# Substitutions in a minibinder against a DUF4142 protein

The target is a DUF4142 domain-containing protein from Hymenobacteraceae.

Target sequence: MAGTMMYGTRSITEATFLTEAASSGMMEVQLGKLALDRSANSEVKKFAQMMVDHHTKANQELTTIASGMNLTLPTTLLEDHQKIVDKLSKLTGSEFDEKYMDEMETAHERDIALFEVVSNGAPTTSVRAFAIRTLPTLRIHEHHADKLDDKVD

Starting minibinder: NKIRYKKLKRQLRLLKIIYFWIRLIIRVLARMREAIKNSDGDGDDEEKKEKIIKILEFMIKQLEGMDEEVKKKQKKLEKDIEEEKEKMKRQ

All structures and outcomes here are predicted rather than measured, and real binding may differ.

## Step 1: V28I/K51R/E86A

What happens when the starting binder, our first template, receives V28I in helix 1 and K51R/E86A in helix 2?

Prediction: Expected binding is about the same. I28 rests on target T13 and T16 as valine does, and positions 51 and 86 have no lasting target contact before or after.

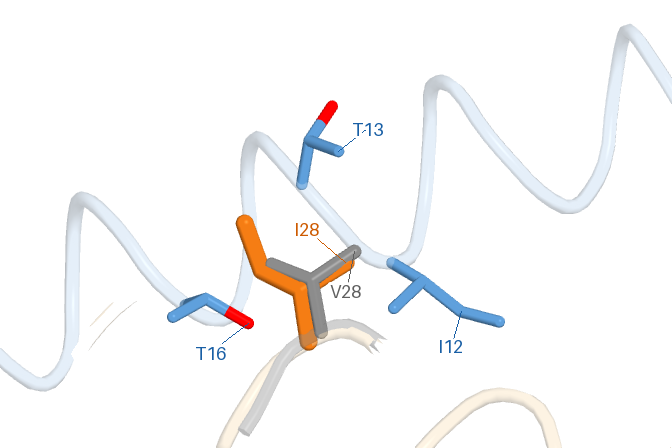
V28I near target I12, T13 and T16, with the old side chain gray, the new one orange and target residues blue. Only one of the repeated predictions is pictured each time, with dashes for its possible hydrogen bonds; the discussion ignores those that don't recur across predictions.

## Step 2: V28I

What does V28I do alone?

Prediction: It is predicted to be harmless, with no real gain. Target T13 and T16 apparently accommodate either branched hydrophobic side chain. The template keeps valine.

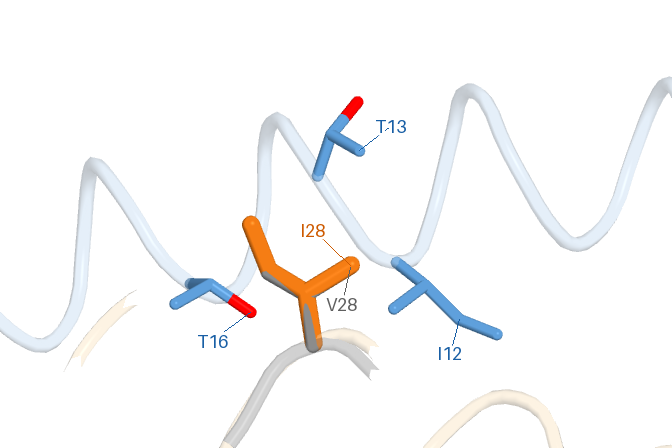
V28I beside target I12, T13 and T16.

## Step 3: I17V/L24I/I36E

How does helix 1 take I17V/L24I/I36E?

Prediction: Predicted binding is weaker, so the template stands. V17 still grazes target E109 and R110, I24 touches target E20 as well as T16, and E36 gives up a faint contact with target M5. Binder R13 also loses its hydrogen bond to target T106 and its packing against E109, while binder F20 leaves target E20. These indirect losses may matter, but no single substitution can be blamed.

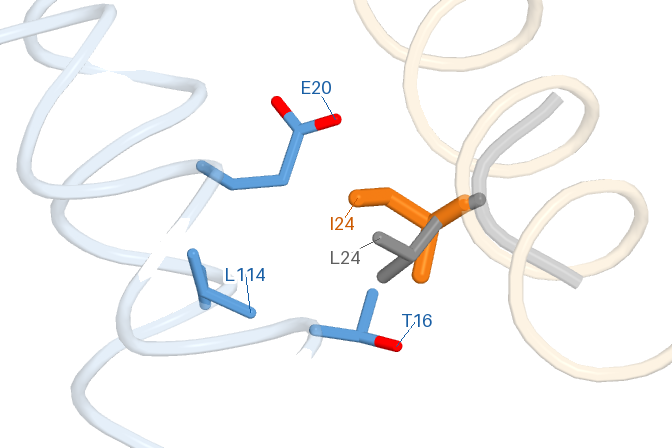
L24I with target T16, E20 and L114.

## Step 4: R10N/R13K/F20Q

What follows from R10N/R13K/F20Q, all in helix 1?

Prediction: This is expected to be a far weaker binder and is dropped. Binder R13 forms salt bridges with target D102, E105 and D149 and a hydrogen bond with T106, whereas lysine pairs with E105 and E109. Q20 keeps target R110 but loses the ring's contacts with E20 and L114. Position 10 makes no lasting contact either way, making the other substitutions likelier causes.

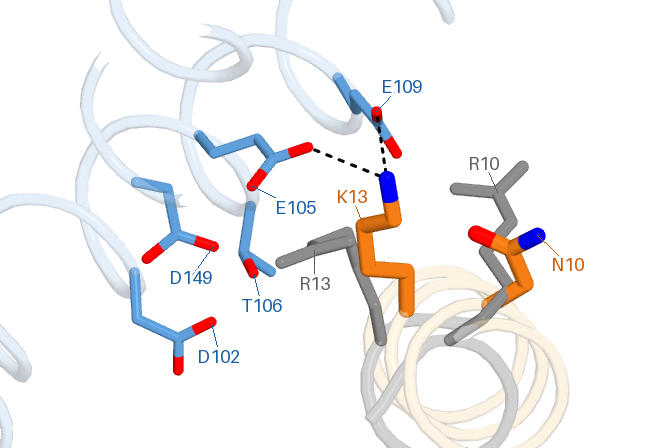
R13K and R10N with target D102, E105, T106, E109 and D149.

## Step 5: K89A

Does K89A, which removes a charge near the end of helix 2, matter?

Prediction: Modelled binding is essentially unchanged. Neither side chain holds onto the target, and the lysine stays.

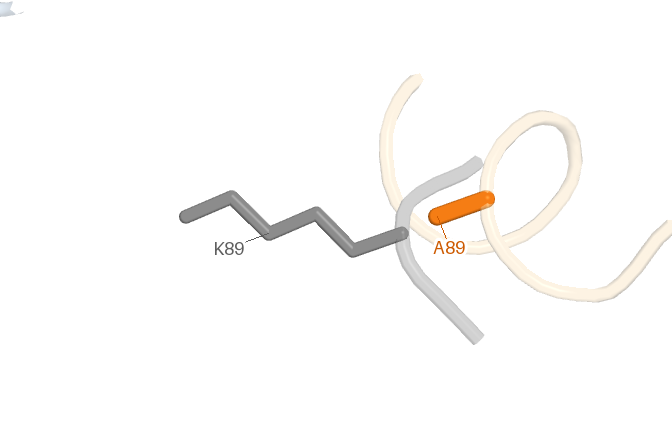
K89A, with no target residue near enough to draw.

## Step 6: F20R

With F20R, what does a positive charge do in the middle of helix 1?

Prediction: It is predicted to diminish binding greatly, so phenylalanine remains. Arginine gains salt bridges to target E20 and D80, but sits near the positive R110 and loses L114. Binder L24 also comes off target T16. Repulsion and lost packing plausibly outweigh the new charge pairs.

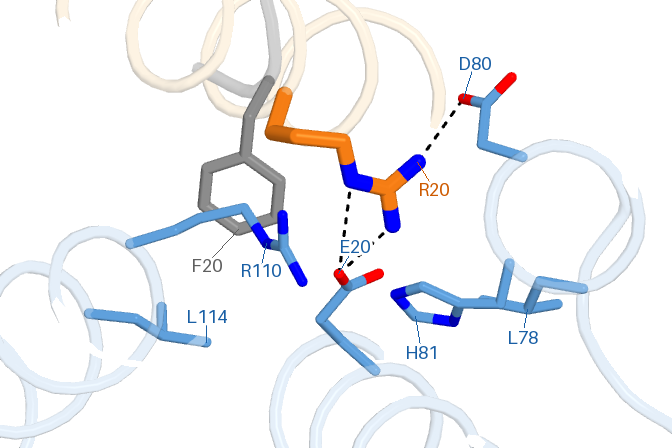
F20R among target E20, D80, R110 and L114.

## Step 7: R31Y

What about R31Y, a ring late in helix 1?

Prediction: The substitution is predicted to be harmless, though it is not adopted. Tyrosine keeps the packing against target I12 without the hydrogen bond to T16, and binder I17 settles against target R110. That hydrogen bond seems dispensable.

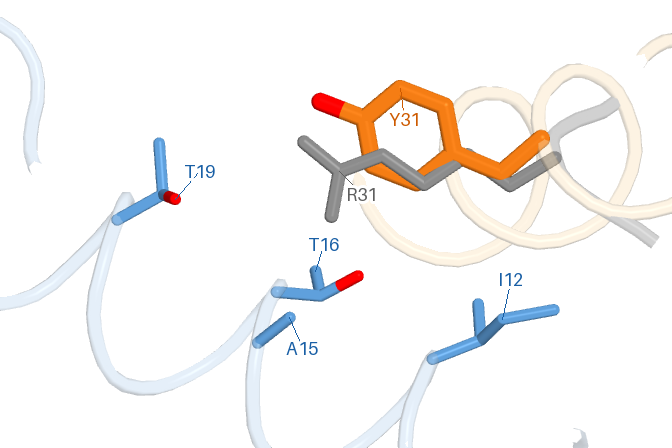
R31Y near target I12, A15, T16 and T19.

## Step 8: R27T

How does the binder fare when R27T puts a short, neutral side chain in helix 1?

Prediction: Predicted binding is stronger, and this becomes the template. The salt bridge to target E20 disappears and threonine only brushes target T16, while binder I17 gains packing against target R110. Perhaps the smaller residue lets the helix seat better.

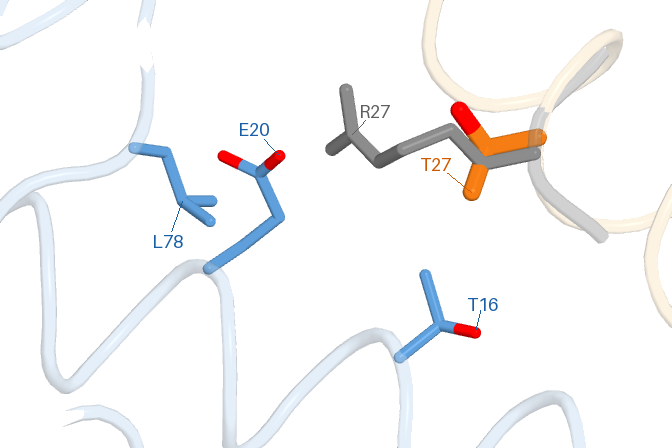
R27T with target T16, E20 and L78.

## Step 9: K9Q/R13N/F20I

What do K9Q/R13N/F20I do to helix 1 of this template?

Prediction: Together they are predicted to be very harmful and are discarded. In the template, K9 pairs with target D149 and D153, R13 with target D102, E105 and D149, and F20 lies against target E20 and R110. The variant cannot be placed reliably, so its contacts are unknown. Removing positive charge opposite an acidic patch is one plausible cause.

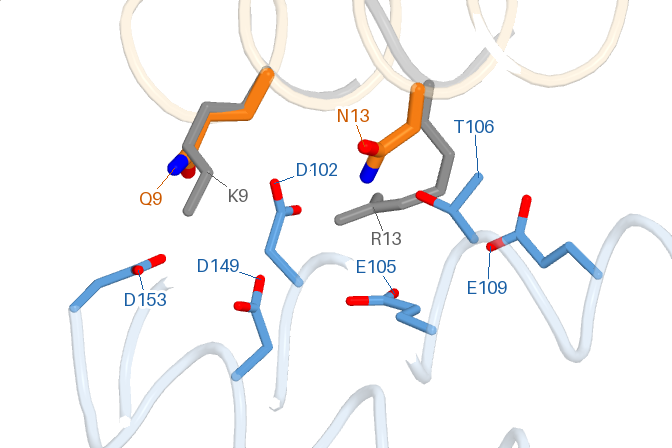
R13N and K9Q, overlaid on the template's pose, with target D102, E105, D149 and D153.

## Step 10: M32T

Late in helix 1, what comes of the smaller, more polar M32T?

Prediction: Expected binding holds roughly level, and methionine stays. It lies against target T9 and I12, which threonine hardly reaches, so this packing seems to contribute little here.

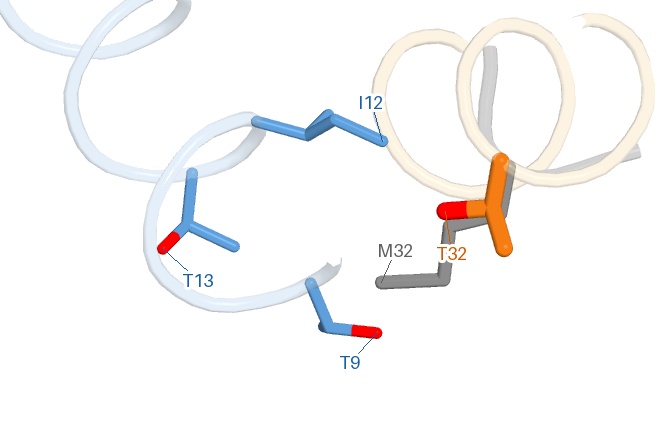
M32T beside target T9, I12 and T13.

## Step 11: I17H

Suppose I17H brings a polar ring to the middle of helix 1: what changes?

Prediction: The effect on predicted binding is neutral, leaving the template as it is. Histidine keeps the packing against target E109 and R110, adds T106 and hydrogen-bonds to E109. Binder K9 gains target D102, but binder W21 and M32 lose target V117 and T9, respectively. Gains and losses may cancel.

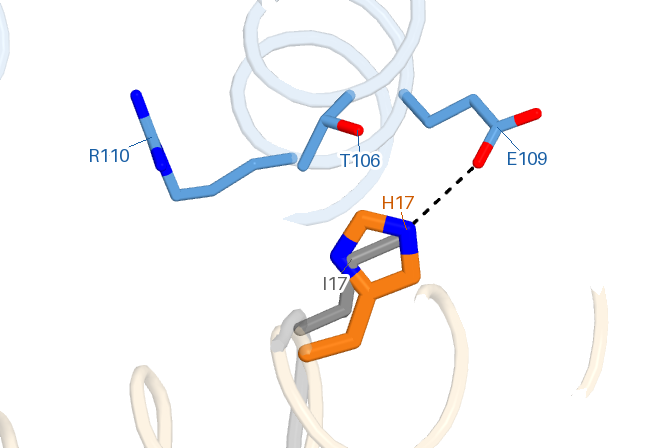
I17H with target T106, E109 and R110.

## Step 12: R13Q/R23N/R31M

What if R13Q/R23N/R31M replaces arginines along helix 1?

Prediction: A much weaker binder is expected, and it is set aside. The template's R13 engages the target's acidic patch, R23 pairs with target D80, and R31 contacts target I12 and T16. No dependable arrangement emerges for the variant. Every replacement of R13 so far accompanies a large drop, which suggests it matters, though none isolates it.

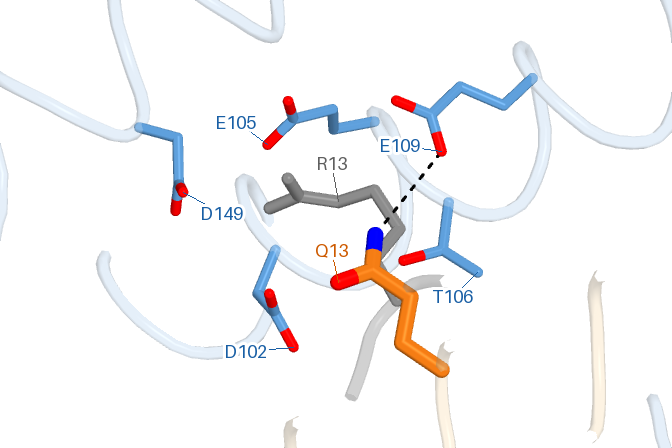
R13Q with target D102, E105, T106, E109 and D149.

## Step 13: R23L

How does R23L, a hydrophobic substitution in helix 1, compare?

Prediction: It is predicted to diminish binding, so arginine stays. Leucine merely skims target D80, where arginine forms a salt bridge, although binder K9 gains a bridge to target D102. A nonpolar group may be a poor neighbor for D80.

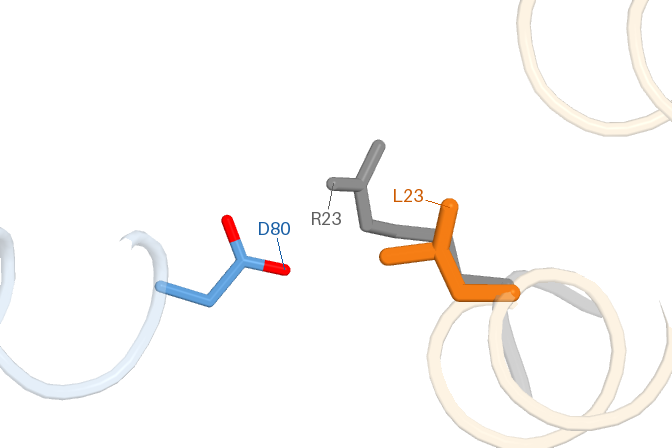
R23L beside target D80.

## Step 14: I17Q

Back at binder position 17, what does the amide of I17Q do?

Prediction: Predicted binding is weaker, and isoleucine is retained. Glutamine still lies against target E109 and R110 and adds a hydrogen bond to the backbone of T106. Nearby, binder R13 trades its bonds with target D102, T106 and D149 for a salt bridge to E109. Since histidine is tolerated, this rearrangement seems a likelier cause than polarity alone.

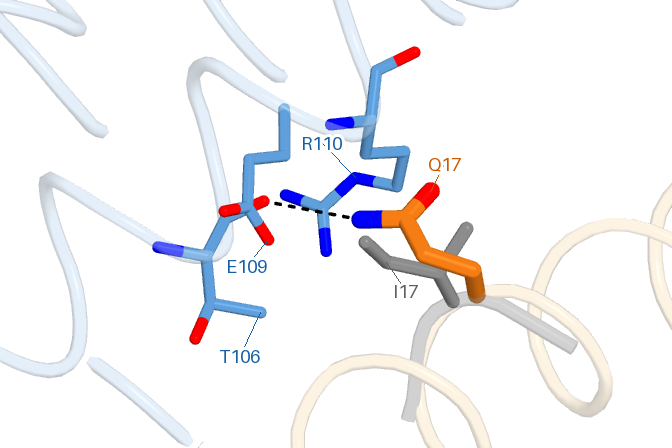
I17Q with target T106, E109 and R110.

## Step 15: F20M

What happens when F20M exchanges the binder's ring for a flexible, nonpolar chain?

Prediction: It is predicted to boost binding and enters the template. Methionine keeps target R110 but not E20. Binder T27 settles onto target T16, while binder K9 and R13 gain salt bridges to target D102 and E109, respectively. Unlike arginine or glutamine, methionine keeps this position hydrophobic, and it may fit more easily than a ring.

Yet binder R13 loses its bonds to target T106 and D149, and binder R23 its bridge to target D80. Those pairings therefore appear nonessential, and contacts explain the gain only partly.

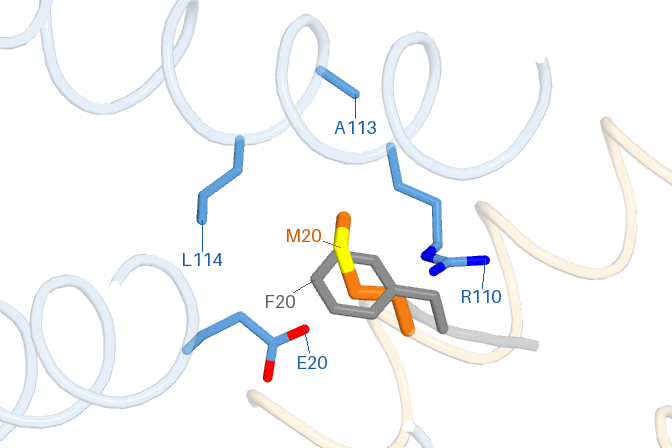
F20M among target E20, R110, A113 and L114.

## Step 16: W21F/M32I/I52T

What results from W21F/M32I in helix 1 together with I52T in helix 2?

Prediction: The combination is predicted to be helpful and is kept. Tryptophan contacts target L114 and V117, while phenylalanine also reaches F17 and A113. I32 sits against target T9 and I12, which methionine only grazes in this template, and T52 gives up target M5. Elsewhere, binder R13 gains packing against target E109, binder V28 shifts from target I12 to T13, and binder K16 loses both a bridge to target E103 and a like-charge neighbor, K99. Closer hydrophobic fit may be responsible, but the credit cannot be divided.

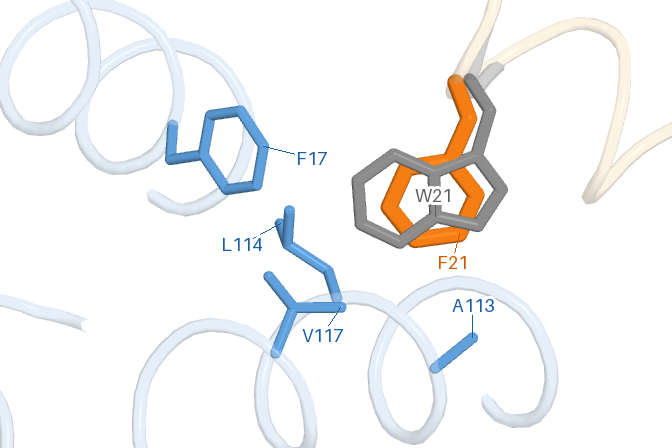
W21F with target F17, A113, L114 and V117.

## What this target wants

The best design overall carries F20M/W21F/R27T/M32I/I52T, and its predicted binding is far stronger than the starting binder's, with a confidently modelled interface.

Final sequence: NKIRYKKLKRQLRLLKIIYMFIRLIITVLARIREAIKNSDGDGDDEEKKEKTIKILEFMIKQLEGMDEEVKKKQKKLEKDIEEEKEKMKRQ

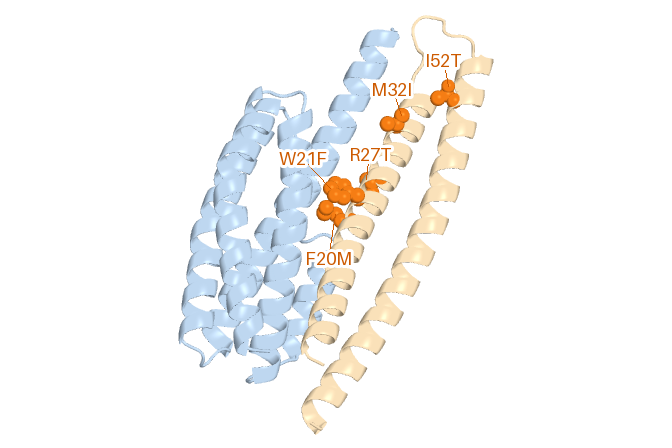
The final complex, with the target pale blue, the binder pale orange and side chains that differ from the start as orange spheres.

The predictions favor an interface carried by helix 1, beginning with positive side chains opposite acidic ones. Binder K6 meets target D150, binder K9 meets target D102, D149 and D153, and binder R13 meets target E105. From helix 2, K85 pairs with target E98.

Further along, they favor mostly nonpolar packing: binder I17 and M20 against target R110, F21 against target F17, A113, L114 and V117, and L24 against target F17 and E20. Binder V28, R31 and I32 cover the target's stretch from T9 to T16 and tolerate some variation. At binder position 27, a small threonine is preferred to arginine.

The predictions argue against arginine at binder position 20, glutamine at 17, leucine at 23 and, on evidence from combined substitutions only, replacing R13. They also caution against judging a substitution by a new salt bridge or hydrogen bond without checking what its neighbors lose.